User: How can a small protein cover a patch of aromatic side chains while also suiting the acidic residues around it? That is the problem posed by this target, the Activator of Hsp90 ATPase homologue 1/2-like C-terminal domain-containing protein from Ruaniaceae.

Target: MSIDHAVADLDAGTITRTIRIEAPIRTVWTALTSAEHIATWWGHPSEFPDGWRAGSLGHFVWEDHTFPVRIDELEPQSAFALTWGDLDTTALEQSAAATQVRFTLAADGDTTTVTVLETGFDRLDAAARRAAMDENTGGWNTVLDALRDYTAGRATPADLQAVR

Starting minibinder: MRRRRSVYRARIERSADGRTVYITAVTAEEEDGEEVRRTVLDVRARKDGPLYARVRRGDEPPEERELSGKALLFLLIFIRRHR

Advisor: The binder lays a helix across the patch, with strands and loops alongside. All structures and binding changes here are computed predictions, not observations.

User: What does the binder mutant L73N + F74M do?

Advisor: It ranks lower, with no reliable pose. In the starting helix, L73 meets the target's H44, F60, F67 and W84, while F74 lies against W42, W84 and V143. Polar asparagine and flexible methionine probably fill this aromatic surface poorly, though their effects cannot be separated.

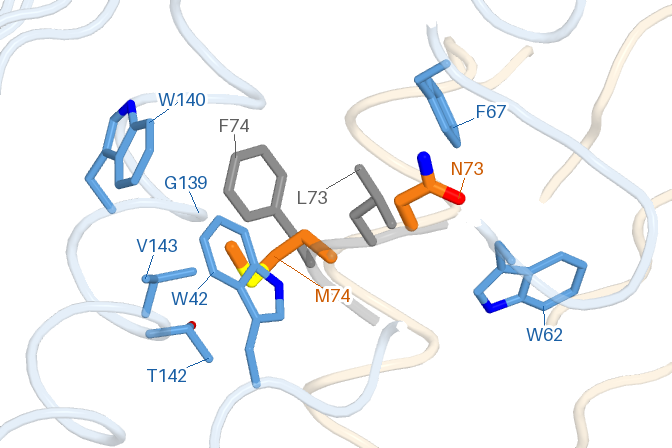
L73N + F74M overlaid on the earlier pose near target W42, F67 and V143, with old side chains gray, new ones orange and target residues blue. Throughout, dashed lines are the polar contacts of just the one model drawn; the text counts only contacts that most of the models share.

User: And R14K + K70R?

Advisor: This mutant is inferior by the score, and its placement is uncertain. Strand residue R14 normally pairs with target E63, while helix residue K70 hydrogen-bonds to target T99 and the backbone of W84 and A97. Both charges survive, so side-chain shape may matter.

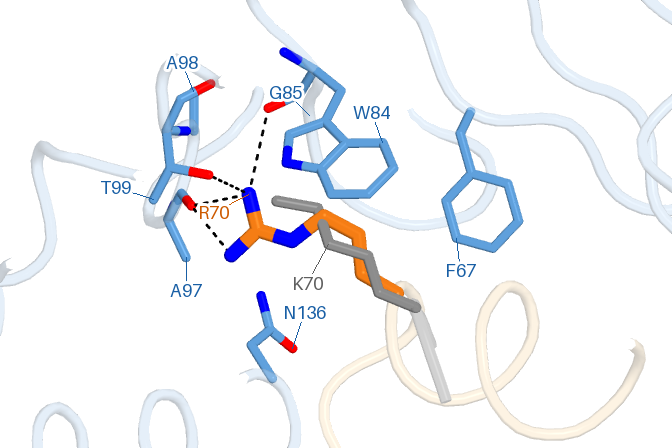
K70R near target W84, A97 and T99.

User: How about L72E + F74H?

Advisor: The pair is predicted to destabilize the complex, leaving no trustworthy pose. Helix residue L72 ordinarily touches target W62 and L87. A charge there and a smaller, polar ring at 74 could each be costly to bury.

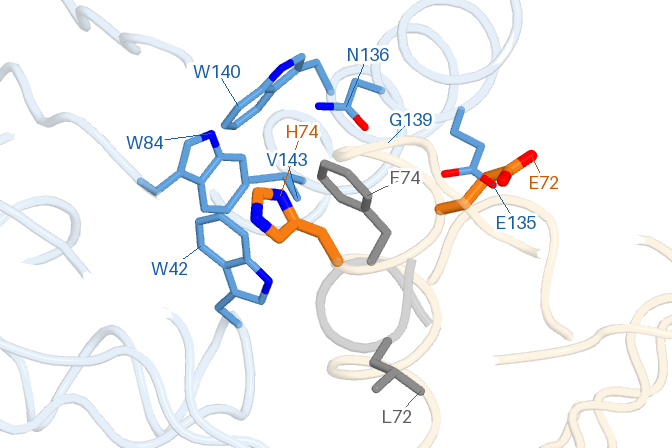
L72E + F74H overlaid on the earlier pose near target W42, W84 and V143.

User: What about F74Y alone?

Advisor: It ranks lower, again without a dependable pose. Only a hydroxyl is added, so the space around F74, bordered by target N136, G139 and V143, may lack room or a partner for it.

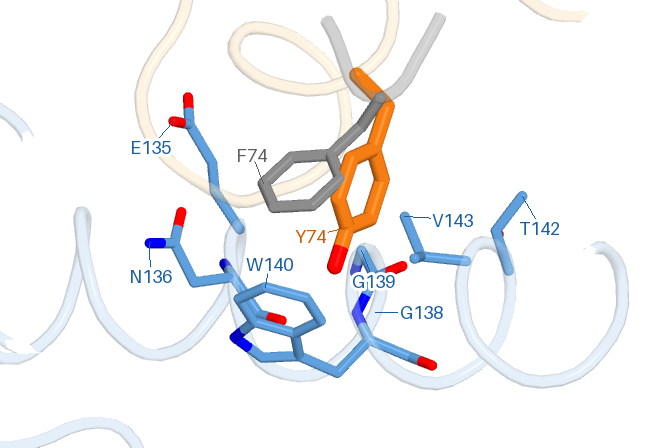
F74Y overlaid on the earlier pose near target N136, G139 and V143.

User: How does K70Q + R81L fare?

Advisor: It is inferior by the score, and where it sits is unclear. Glutamine may not reproduce K70's hydrogen bonds, and leucine cannot make the salt bridge from helix residue R81 to target D149. The starting design remains the current lead.

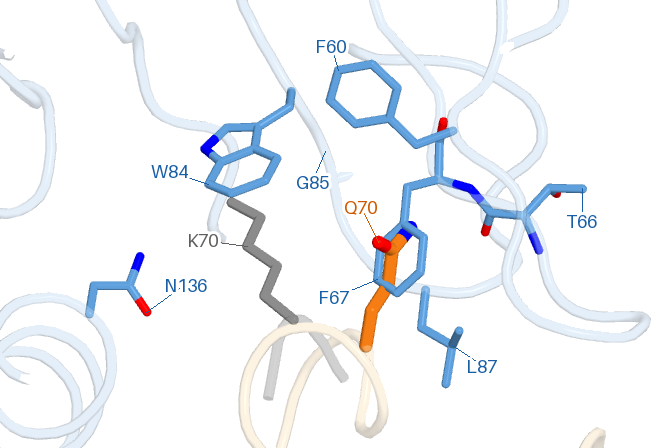
K70Q overlaid on the earlier pose near target F67, W84 and G85.

User: What happens with I77L?

Advisor: It is predicted to stabilize the complex and becomes the current lead. This helix position still touches target W42, T142, V143 and A146. Elsewhere, binder A71 reaches target E135 and R81 reaches D145, while L72 and L73 lose some contacts. Leucine generally favors helices more than isoleucine does, which may contribute.

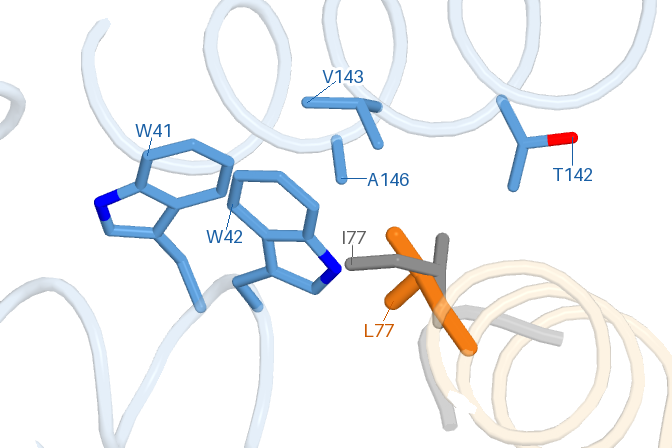
I77L near target W42, T142, V143 and A146.

User: Next, A16P + A45V?

Advisor: This mutant ranks far higher, and both edits carry forward. Strand residue A45 only grazed target W62, whereas valine rests against H65, and binder L72 regains target L87. Loop position 16 has no lasting target contact either way. Valine may fill a gap and proline may stiffen the loop, but their shares are unknown.

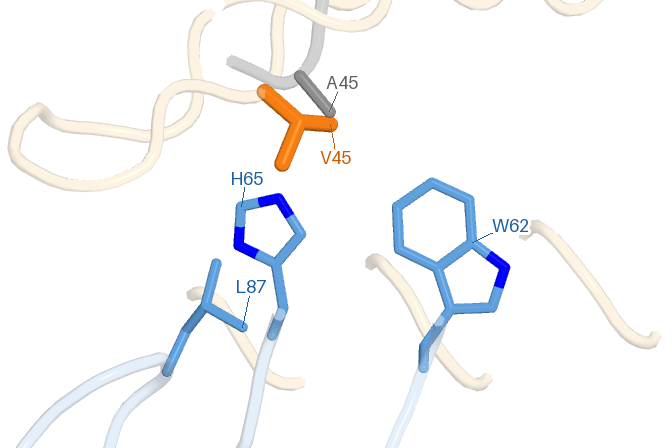
A45V near target W62, H65 and L87.

User: And V45T on that background?

Advisor: The prediction is a less stable complex, so valine stays. Threonine is similar in shape but only brushes target H65. Binder L72 loses target L87, and loop residue S68 loses its backbone hydrogen bond to E135. Position 45 seems to prefer a nonpolar group.

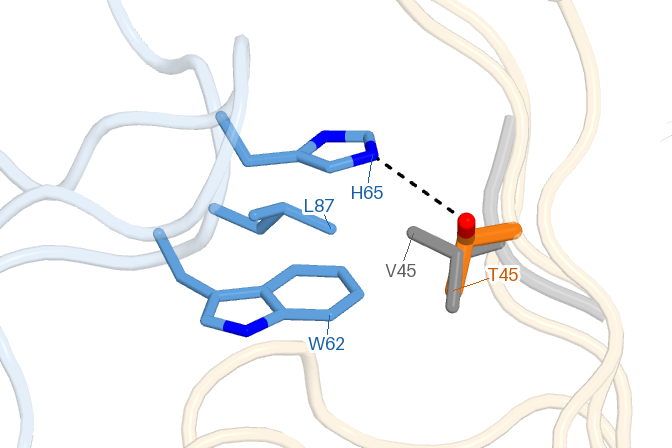
V45T near target W62, H65 and L87.

User: What comes of L73E + L77I?

Advisor: It ranks far lower, with no credible pose. Glutamate would put a charge where leucine meets target H44, F60 and F67, a plausible penalty. The mutant also undoes the favorable edit at 77, so position 73 cannot take all the blame.

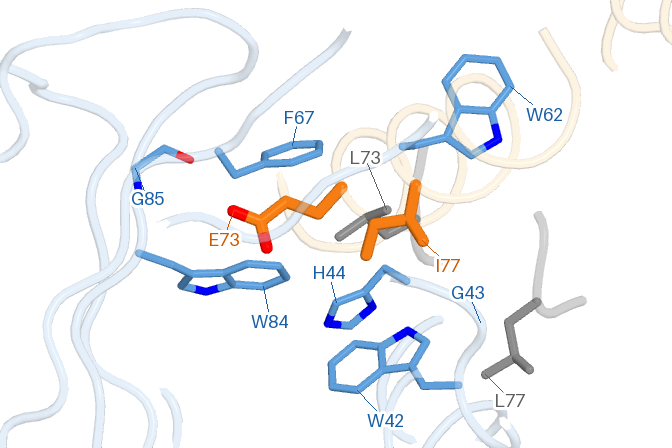
L73E + L77I overlaid on the earlier pose near target W42, H44 and F67.

User: And R46L + L77I?

Advisor: That pair is far inferior by the score. Loop residue R46 only skims target H65 and D88, and leucine skims just H65. I77 keeps the same partners, while binder K47 loses a hydrogen bond to the target's D64 backbone. Reverting 77 probably contributes, as may removing a positive charge near acidic residues.

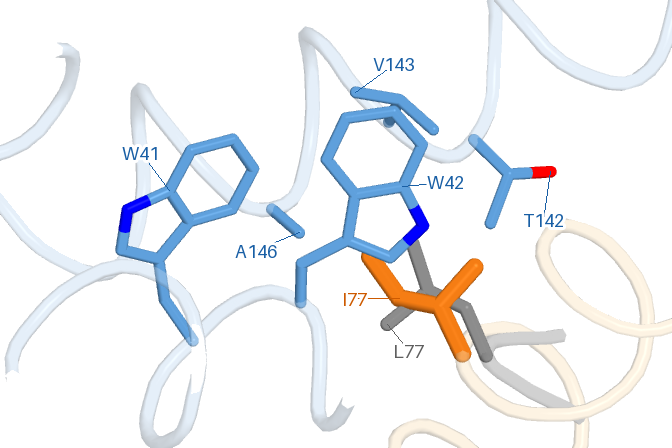
L77I near target W42, T142, V143 and A146.

User: What does E66R do?

Advisor: It ranks about level, so the current lead stands. Strand residue E66 hardly reaches target E135, and arginine finds no lasting partner, although binder V45 gains target W62. A charge reversal seems to matter little this far out.

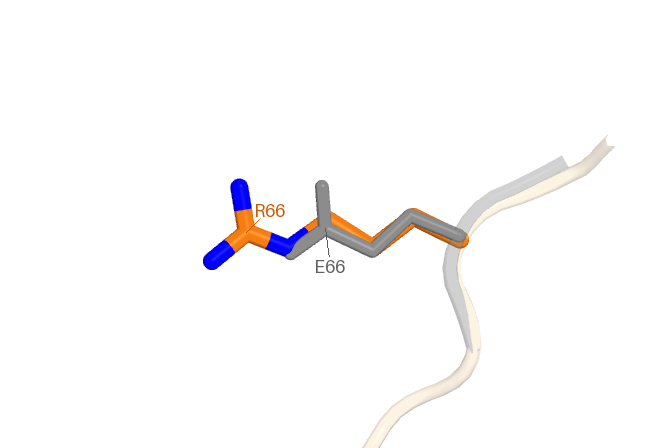
E66R, with no target residue close enough to draw.

User: How about V40I?

Advisor: It is predicted to destabilize the complex and is dropped. Neither side chain at this strand position stays in touch with the target. Binder K47 gains a salt bridge to target D64 while L72 loses L87, which does not clearly explain the result.

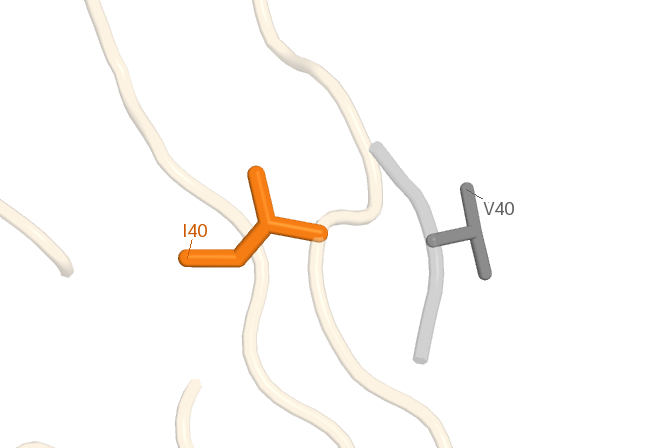
V40I, with no target residue close enough to draw.

User: And V21I?

Advisor: Superior by the score, it takes over as the current lead. This strand position keeps target W62 and now reaches E63 too, while binder I12 and V45 also meet W62. The extra carbon appears to tighten a nonpolar cluster around the tryptophan.

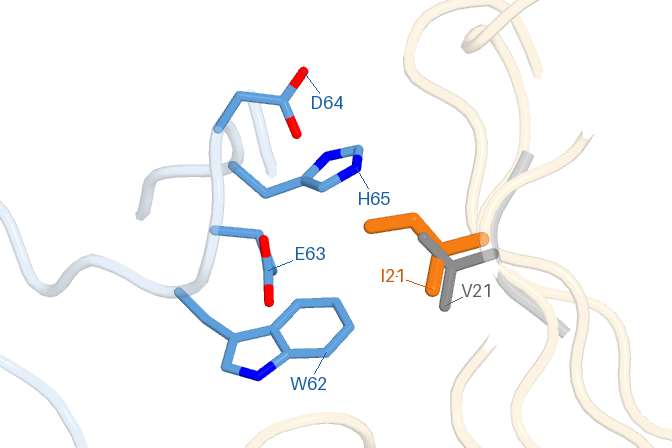
V21I near target W62, E63 and H65.

User: What about Y8E + R65K?

Advisor: It ranks higher, and both strand edits are kept. Position 8 has no persistent target contact before or after, and lysine gives up R65's faint touch on target A131 and E135. Binder L73 regains target W84 while K70 loses G85. These contacts leave the gain largely unexplained.

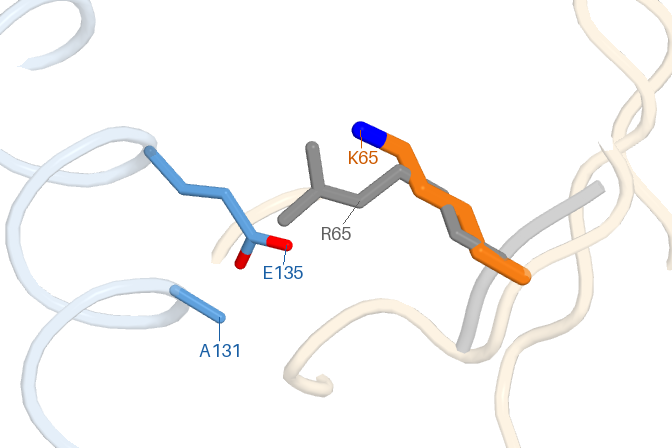
R65K near target A131 and E135.

User: How does R14K + L76V compare?

Advisor: It is predicted to destabilize the complex greatly. In the current lead, R14 bridges to both target E63 and D64, but lysine holds only E63. Valine at helix position 76 still touches target W62, though it is smaller and less suited to a helix. Either edit could be responsible.

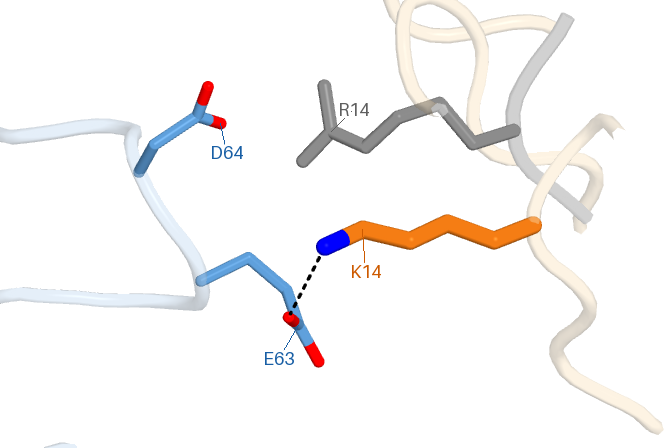
R14K near target E63 and D64.

User: And R14K + L67E?

Advisor: This mutant falls far lower in the ranking. Lysine again misses target D64. Strand residue L67 lay against target E135, so glutamate brings like charges together, and binder S68 loses its hydrogen bonds to E135. Binder I12 also leaves target W62. Repulsion probably adds to the lost salt bridge.

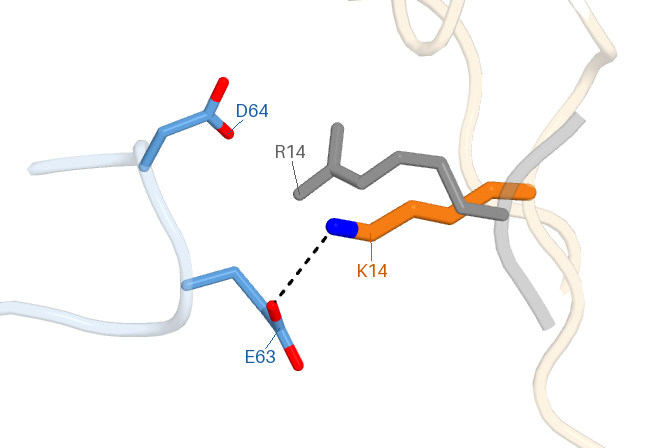
R14K near target E63 and D64.

User: What does I21L + R81W give?

Advisor: A far inferior mutant by the score. L21 still meets target W62 and E63, but binder V45 loses W62 and L73 loses W84. Tryptophan trades R81's salt bridge with target D149 for a hydrogen bond and leaves D145. Binder K47 gains a salt bridge to target D88, which apparently cannot offset the lost charge pairing or altered packing.

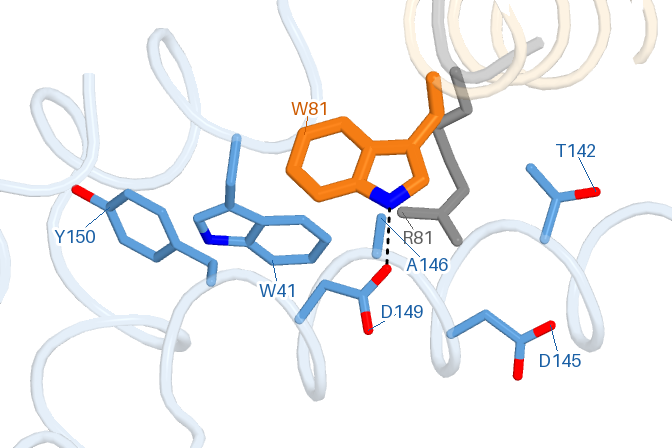
R81W near target D145, A146 and D149.

User: Which design is best overall?

Advisor: The one carrying Y8E + A16P + V21I + A45V + R65K + I77L. It ranks far higher than the start, and its interface is predicted with confidence.

Final sequence: MRRRRSVERARIERSPDGRTIYITAVTAEEEDGEEVRRTVLDVRVRKDGPLYARVRRGDEPPEEKELSGKALLFLLLFIRRHR

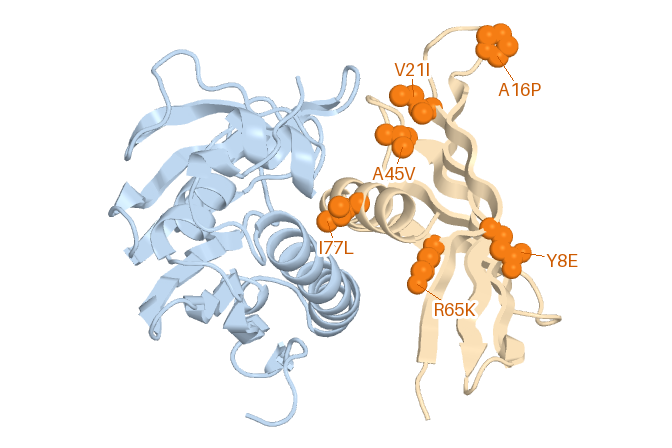
The final complex, with the target pale blue, the binder pale orange and side chains that differ from the start as orange spheres.

User: So what does this target want from a binder?

Advisor: The predictions favor a nonpolar helix face, with L73 against target H44, F60, F67 and W84, F74 against W42, W84 and V143, and L77 against T142, V143 and A146. Target W62 is best surrounded by aliphatic side chains, here I12, I21, I23, V45, L72 and L76.

Around that core, they favor keeping R14 for target E63 and D64, R81 for D149, S68 for E135, and K70 for T99 and the nearby backbone. They disfavor polar or charged groups in the nonpolar core and an acid beside target E135.

The clearest evidence comes from single edits, which favor leucine over isoleucine at 77, isoleucine over valine at 21, phenylalanine over tyrosine at 74, and valine over threonine at 45 and isoleucine at 40. The other preferences rest on paired edits or modelled contacts and are less certain.